The target is the phosphocarrier protein HPr from Paenibacillus.

Target sequence: MRVHDITVPKHLNSLDLQELSRHASKFSSNVTIRYDQENSHQVEVDVKSLLGMLLMPIEEGTHITIVTKGSDEKEAIDSICDFFIN

Starting minibinder sequence: SRKEKIKKMLNALARIAEENGFKVEWEDEATLLVKFPNGFAIIKAEPDKEFEKEDPDRFKIIFTKEVEGELELAQLPKVQELLKKLKKKIQ

Here is the predicted structure of the unmutated complex.
């Protein structure tokens, strides 16, 4: 399992989230993003789920945790993190 | 309690889906299926074990990959309206 925390550097629109979801689907690993809500619950979204990704309140400054689990988990987490940075 | 918080949240999400014209099924008491024309969305809630010592009432809401759904579902106005209302409730 690989875990990486980031602060979202810029707002992601619907097209950005669609591209991220499509990109993540190339990997066999499970890819999830977690973020906390004020009401003491965490939201966890399978990045390969386009509908789930569209529910994410991803704004500049949002703290998220990226988690990958599987045979290509190292490649997956590096690729997903690069998506947010670039 | 965590069990009560989970029930309240999932019941609210189920009600929103039904009010917007989507059929809802419960796979179990913590797993909700929202039916779409060509598949399902799965919404689960479970304990947040990573923080169980610090906050035993903490839970996760999990959106898993659509089952037999198509990517074009996100473009349907009816689905877009549903997602907007679900997002507002979850925040």
């Amino acid at each position: 399992m690989r875990v990486h925390d980031i602060t979202v550097p810029k707002h992601l629109n619907s097209l950005d989230l669609q591209e991220l979801s499509r990109h993540a689907s190339k990997f066999s690993s499970n890819v999830t993003i977690r973020y906390d809500q004020e009401n003491s619950h965490q939201v966890e979204v399978d990045v390969k789920s386009l509908l789930g990704m569209l529910l994410m309140p991803i704004e500049e400054g949002t703290h998220i945790t990226i988690v990958t689990k599987g045979s290509d988990e190292k490649e997956a987490i590096d690729s997903i993190c690069d998506f947010f940075i670039n | 309690s965590r069990k009560e918080k989970i029930k309240k949240m999932l019941n609210a999400l189920a009600r929103i889906a039904e009010e917007n014209g989507f059929k809802v099924e419960w796979e179990d008491e913590a797993t909700l299926l929202v039916k779409f024309p060509n598949g399902f969305a799965i919404i689960k809630a479970e304990p947040d074990k990573e923080f169980e010592k610090e906050d035993p009432d903490r839970f996760k809401i999990i959106f898993t990959k659509e089952v037999e759904g198509e990517l074009e579902l996100a473009q349907l106005p009816k689905v877009q309206e549903l997602l907007k209302k679900l997002k507002k409730k979850i925040q």

All structures and binding effects described here are computed, and none has been measured.

The first step is I61K, in strand 4 of the binder, and it ranks lower than the starting design. Ile61 lies against the target's His41 and pairs its backbone with Gln42 and Glu44, joining binder and target strand to strand. With lysine, the prediction finds no reliable binding geometry. A flexible, charged side chain probably supports this pairing less well than a branched, nonpolar one. The starting design remains the baseline.

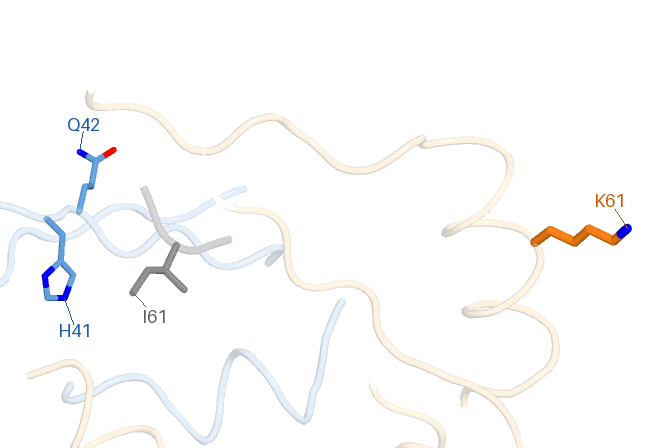
I61K overlaid on the baseline pose, with the old side chain in gray, the new one in orange and target residues His41 and Gln42 in blue. Only one of the repeated predictions is pictured each time, with dashes for its possible hydrogen bonds; the discussion ignores those that don't recur across predictions.

I61E puts the opposite charge at the same position and is also predicted to be damaging. Again the binder cannot be placed with confidence, so there are no new contacts to inspect. Since both charges do worse, the likelier problem is the loss of isoleucine's shape and hydrophobicity beside the target's His41. Ile61 stays.

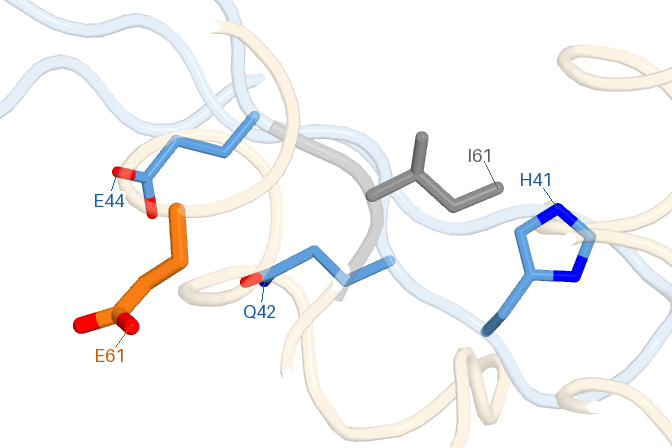
I61E overlaid on the baseline pose, with target residues His41, Gln42 and Glu44.

E50W, in a binder loop, is predicted to be tolerated. Glu50 forms a salt bridge with the target's Arg34, whereas tryptophan rests against that arginine and the target's Val3. The added packing may roughly repay the lost charge pair, and the baseline keeps its glutamate.

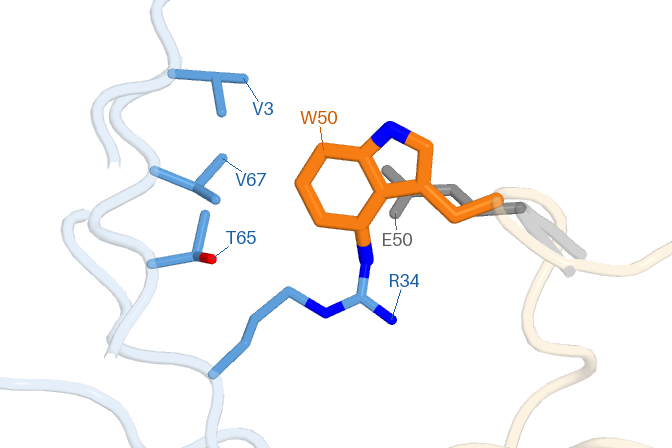
E50W near target residues Val3, Arg34, Thr65 and Val67.

Q91N shortens the binder's C-terminal side chain by a methylene and comes out ahead in the prediction. Gln91 only grazes the target's Gln37 and Asn39. Asn91 hydrogen-bonds to the target's Tyr35 and the backbone of Leu55, sits against Pro57, and bonds to Gln37 through its own backbone. The shorter reach seems to put the amide where its partners are. Asn91 joins the baseline.

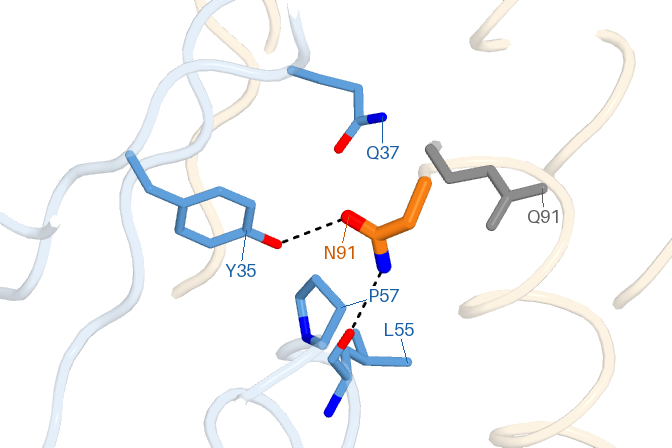
Q91N among target residues Tyr35, Gln37, Leu55 and Pro57.

Next door, at the end of binder helix 3, I90Y ranks far lower. Ile90 makes a backbone hydrogen bond to the target's His41, and the tyrosine variant has no dependable docked position. Tyrosine could in principle make the same bond, which suggests that the trouble lies in accommodating its large, polar-tipped ring. The mutation is dropped.

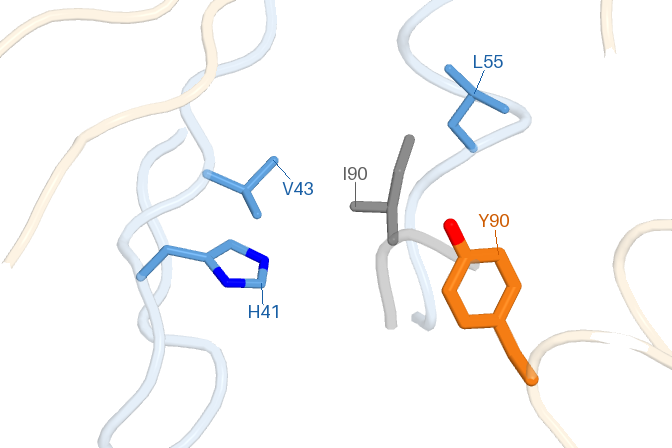
I90Y overlaid on the baseline pose, with target residues His41, Val43 and Leu55.

With K60N, in strand 4, the ranking is essentially unchanged. Lys60 touches the target's Gln42 and forms a salt bridge with Glu44, while asparagine keeps only the Gln42 contact. That charge pair apparently adds little, as is common where water competes for the charges. Lys60 is retained.

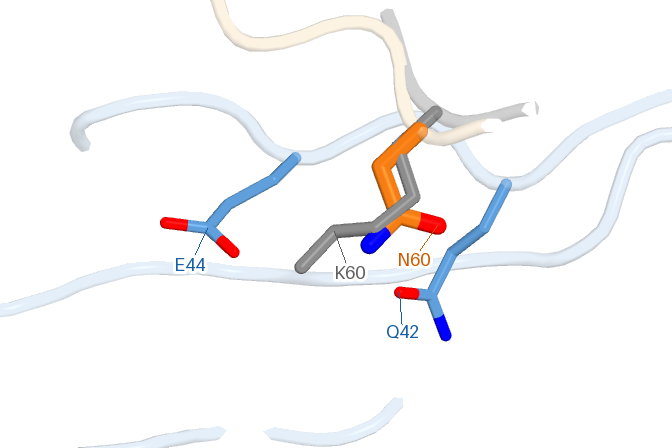
K60N beside target residues Gln42 and Glu44.

F63I/E70W/L73E changes strand 4 and helix 2 together and comes out behind in the prediction. Ile63 preserves the backbone pairing with the target's Glu44 and Asp46 and the contact with Leu55, but exchanges Val43 for Leu51 and Gly52. The binder's Glu70 hydrogen-bonds to the target's Ser49 and the backbone of Leu50 and Leu51, whereas Trp70 merely leans on Leu51. Binder position 73 goes from a glancing contact to nothing persistent. The lost hydrogen bonds are a plausible cause, though this step cannot separate the mutations, and none is kept.

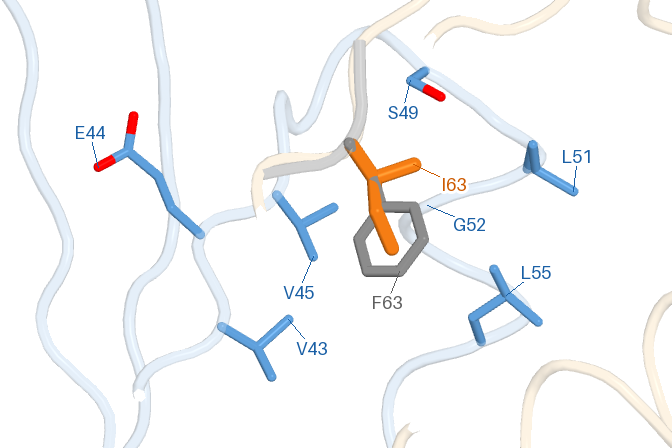
F63I with target residues including Val43, Val45, Leu51, Gly52 and Leu55.

Back at the C-terminus, N91I is predicted to be damaging. Isoleucine still meets the target's Pro57 and keeps the backbone bond to Gln37. However, it can only rest against Tyr35, and the hydrogen bond to the Leu55 backbone disappears. Nonpolar contact appears to be a poor substitute for the amide's bonds, so Asn91 stays.

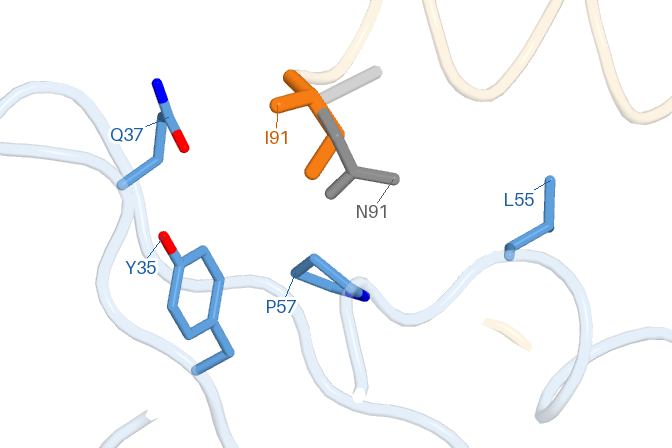
N91I with target residues Tyr35, Gln37, Leu55 and Pro57.

I62L, in strand 4, ranks level with the baseline. Either isomer lies against the target's Glu44, so the position of the branch seems to matter little. The binder's Phe63 also picks up the target's Val45, without evident benefit. Ile62 is left in place.

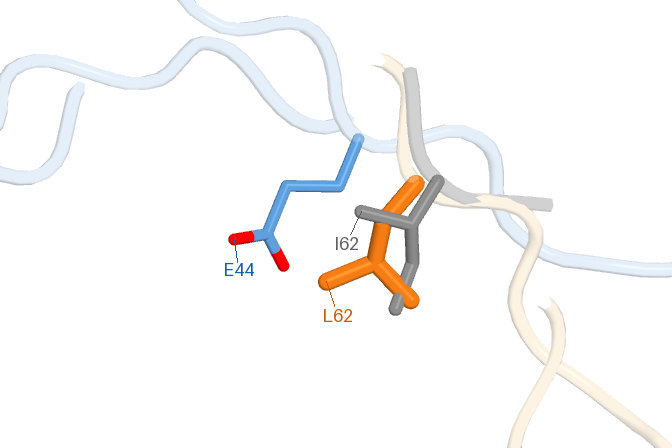
I62L next to target residue Glu44.

In helix 3, L83M is predicted to be tolerated. Leu83 covers the target's Leu54 and Leu55, and methionine extends to Leu51 as well. Nearby, the binder's Phe63 trades the target's Val43 for Leu51 and Gly52, and the binder's Ile90 reaches Leu55. This hydrophobic patch seems to accept more than one packing arrangement. The baseline does not change.

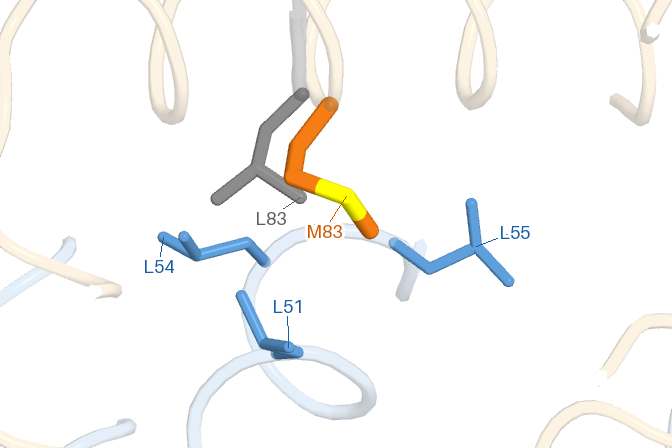
L83M against target residues Leu51, Leu54 and Leu55.

N91D swaps the terminal residue's amide for a carboxylate and ranks lower. Aspartate hydrogen-bonds to the target's Gln37 but loses Tyr35, Leu55 and Pro57. It is nearly the same size as asparagine, yet its side chain cannot donate a hydrogen bond to a backbone carbonyl. Taken with glutamine and isoleucine, this suggests that the site favors a donor of a particular length. Asn91 is kept.

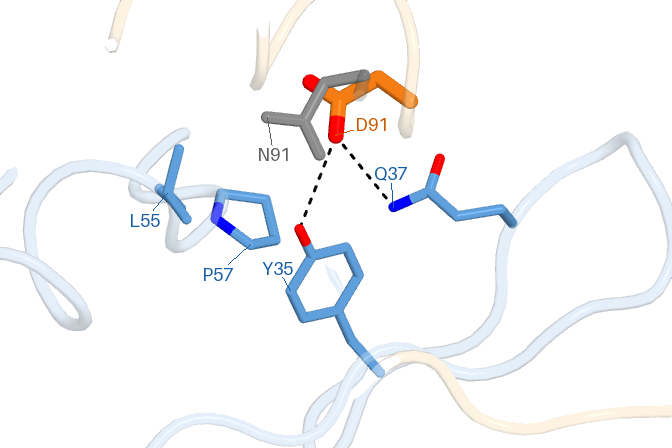
N91D with target residues Tyr35, Gln37, Leu55 and Pro57.

K87L, in helix 3, comes out behind in the prediction. Lys87 runs along the target's Leu55 and Pro57 and hydrogen-bonds to the backbone of Met56. Leucine retains only Leu55. Lysine probably suits this edge of the hydrophobic patch because it combines a long aliphatic stem with a polar tip, and it stays in the baseline.

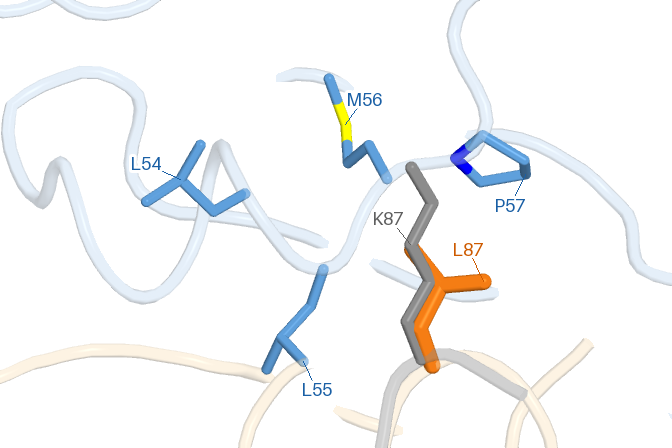
K87L alongside target residues Leu54, Leu55, Met56 and Pro57.

F63L, in strand 4, is predicted to be advantageous. Leucine keeps the backbone pairing with the target's Glu44 and Asp46 and contacts Val45 in addition to Val43 and Leu55. The binder's neighboring Thr64 also settles against Asp46. Phenylalanine reaches Val45 in other variants without any gain, so a better overall fit of the smaller side chain is a likelier explanation than that contact alone. Leu63 is carried forward.

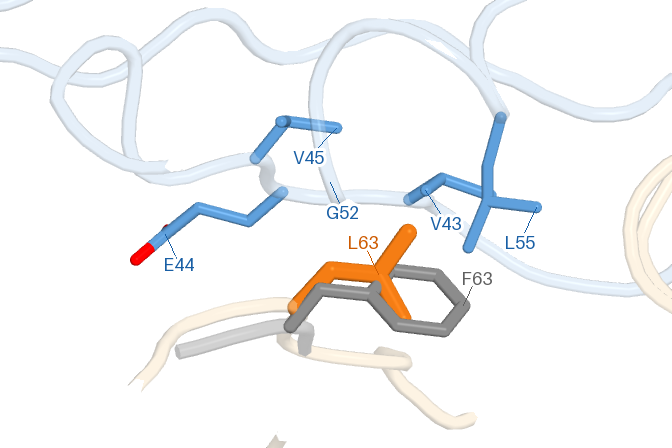
F63L among target residues Val43, Glu44, Val45, Gly52 and Leu55.

T64S/L83E/K87R, spanning strand 4 and helix 3, ranks lower. Thr64 packs and hydrogen-bonds with the target's Asp46, which serine hardly reaches. Glu83 keeps leucine's contacts but brings a charge against the target's Leu54 and Leu55. Arg87 holds on to Leu55, gives up Pro57, and bonds to the target backbone at Leu54 instead of Met56. The binder's Lys60 also loses its packing against Glu44. Any of these changes could contribute, and the whole set is discarded.

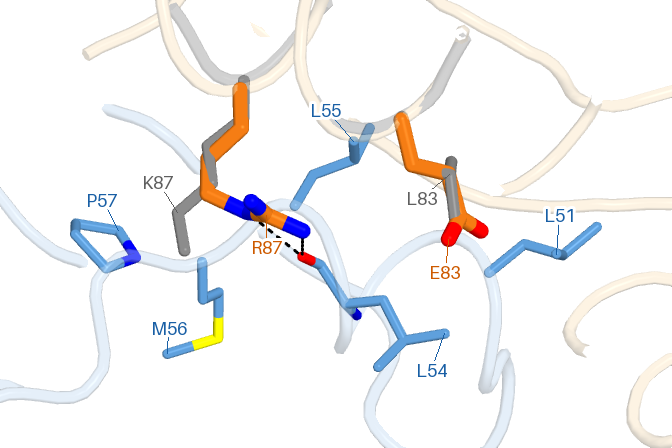
K87R and L83E with target residues Leu51, Leu54, Leu55, Met56 and Pro57.

Shortening an acid in helix 2, E70D is predicted to be damaging. Glu70 nestles against the target's Ser49, Leu50 and Leu51, bonding to the serine and to the backbone of both leucines. These leucines begin a helix, where exposed backbone NH groups typically welcome a carboxylate. Aspartate keeps only the bond to Leu50, presumably because it is too short to cap the helix as fully. Glu70 remains.

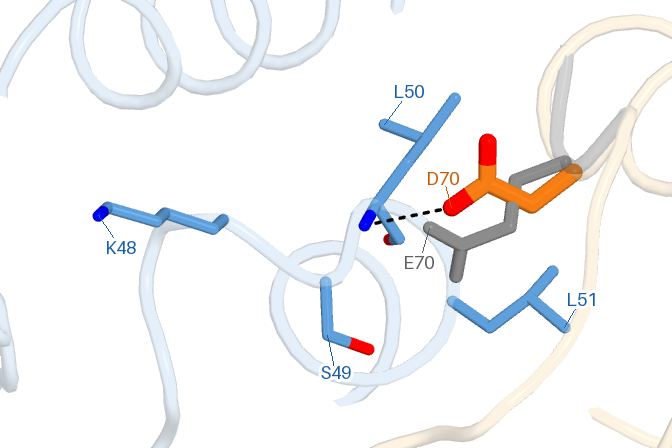
E70D near target residues Lys48, Ser49, Leu50 and Leu51.

F36W/L63R/K87R alters strand 2, strand 4 and helix 3, and comes out far behind in the prediction. In the baseline, Phe36 touches the target's Leu51, Leu63 sits among Val43, Val45 and Leu55, and Lys87 spans Leu55 to Pro57. The variant yields no trustworthy complex. Arginine in the nonpolar site of Leu63 is the most obvious suspect on chemical grounds, but its effect is not isolated. None of the mutations is adopted.

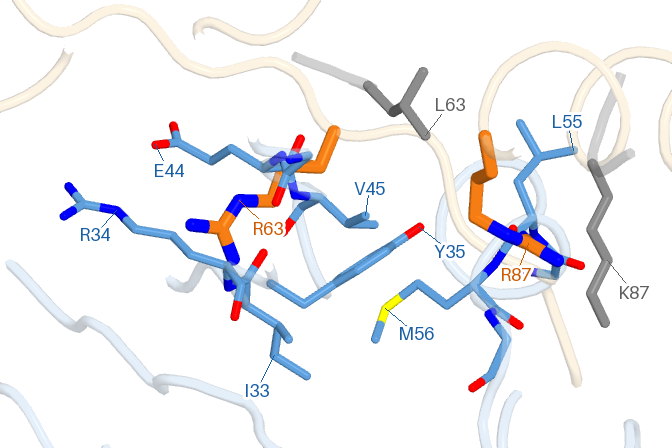
L63R and K87R overlaid on the baseline pose, with target residues including Tyr35, Val43, Val45, Leu55 and Pro57.

A41L/K65S/L71E alters strand 3, strand 4 and helix 2, and ranks far higher. The binder's Ala41 has no lasting contact with the target, whereas leucine reaches Leu51 and Leu55. Lys65 touches the target's Ser49 and bonds to the Lys48 backbone, while Ser65 bonds to Ser49 through both backbone and side chain and touches Leu51. Leu71 meets only the target's Gln18, and Glu71 adds Leu50 and a salt bridge with Arg22.

Around these mutations, the binder's Leu83 gains the target's Leu51, and Glu70 lets go of Ser49. Fuller burial of the leucine patch, the rearranged hydrogen bonds and the new charge pair may all help, but their shares cannot be told apart. All three mutations enter the baseline.

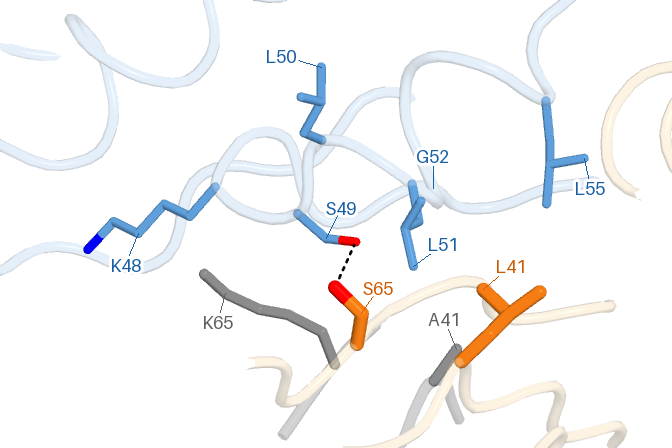
K65S and A41L with target residues Lys48, Ser49, Leu50, Leu51, Gly52 and Leu55.

M9F, in helix 1, is predicted to be neutral. Met9 just brushes the target's His41, and phenylalanine makes fuller contact with it. The binder's Asn91 meanwhile bonds to the target's Gln37 through its side chain instead of its backbone. His41 already lies against binder strand 4, which may be why more coverage adds little. Met9 stays.

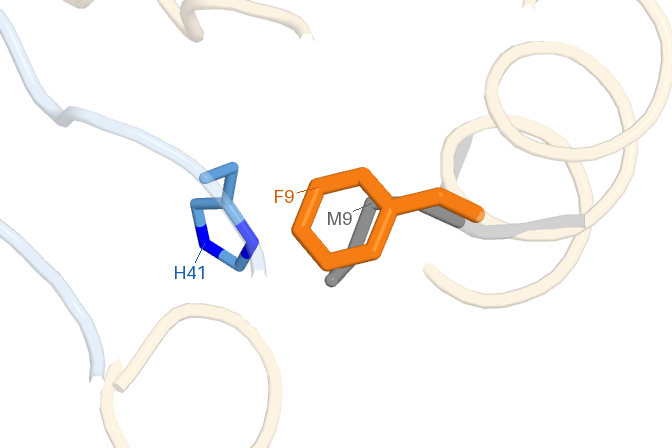
M9F beside target residue His41.

The best design of the series carries A41L/F63L/K65S/L71E/Q91N. It ranks far higher than the start, and its interface is predicted with confidence.

Final sequence: SRKEKIKKMLNALARIAEENGFKVEWEDEATLLVKFPNGFLIIKAEPDKEFEKEDPDRFKIILTSEVEGEEELAQLPKVQELLKKLKKKIN

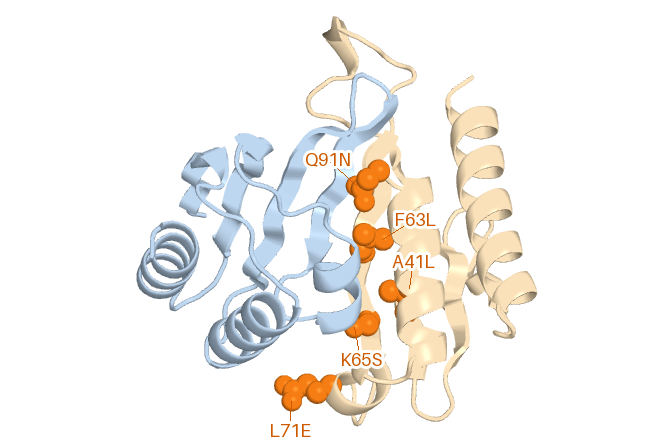
The whole final complex, with the target in pale blue, the binder in pale orange and the side chains that differ from the start as orange spheres.

The predictions favor a binder that pairs a strand with the target's Gln42 to Asp46, using the backbone of binder residues 59, 61 and 63. Isoleucine is preferred over either charge at 61, and leucine over phenylalanine at 63. Beside that strand, the target's Leu51, Leu54 and Leu55 call for nonpolar cover, supplied by the binder's Phe36, Leu41 and Leu83, with methionine an acceptable alternative at 83.

Around this core, the favored polar residues have a specific reach. On the binder, these are glutamate at 70 for the start of the target helix at Leu50, lysine at 87 for the Met56 backbone, and asparagine at 91 for Tyr35 and the Leu55 backbone. Ser65 facing the target's Ser49 and Glu71 facing Arg22 are supported only as a set with Leu41. Binder positions 9, 50, 60 and 62 each accept the one substitution tried.

The predictions argue against a charge at binder position 61, a ring as bulky as tyrosine at 90, a shorter acid at 70, and the removal of the hydrogen-bond donor at 87 or 91. Charges at 63 or 83, facing the target's hydrophobic patch, also look unfavorable, although that evidence comes only from combined mutations.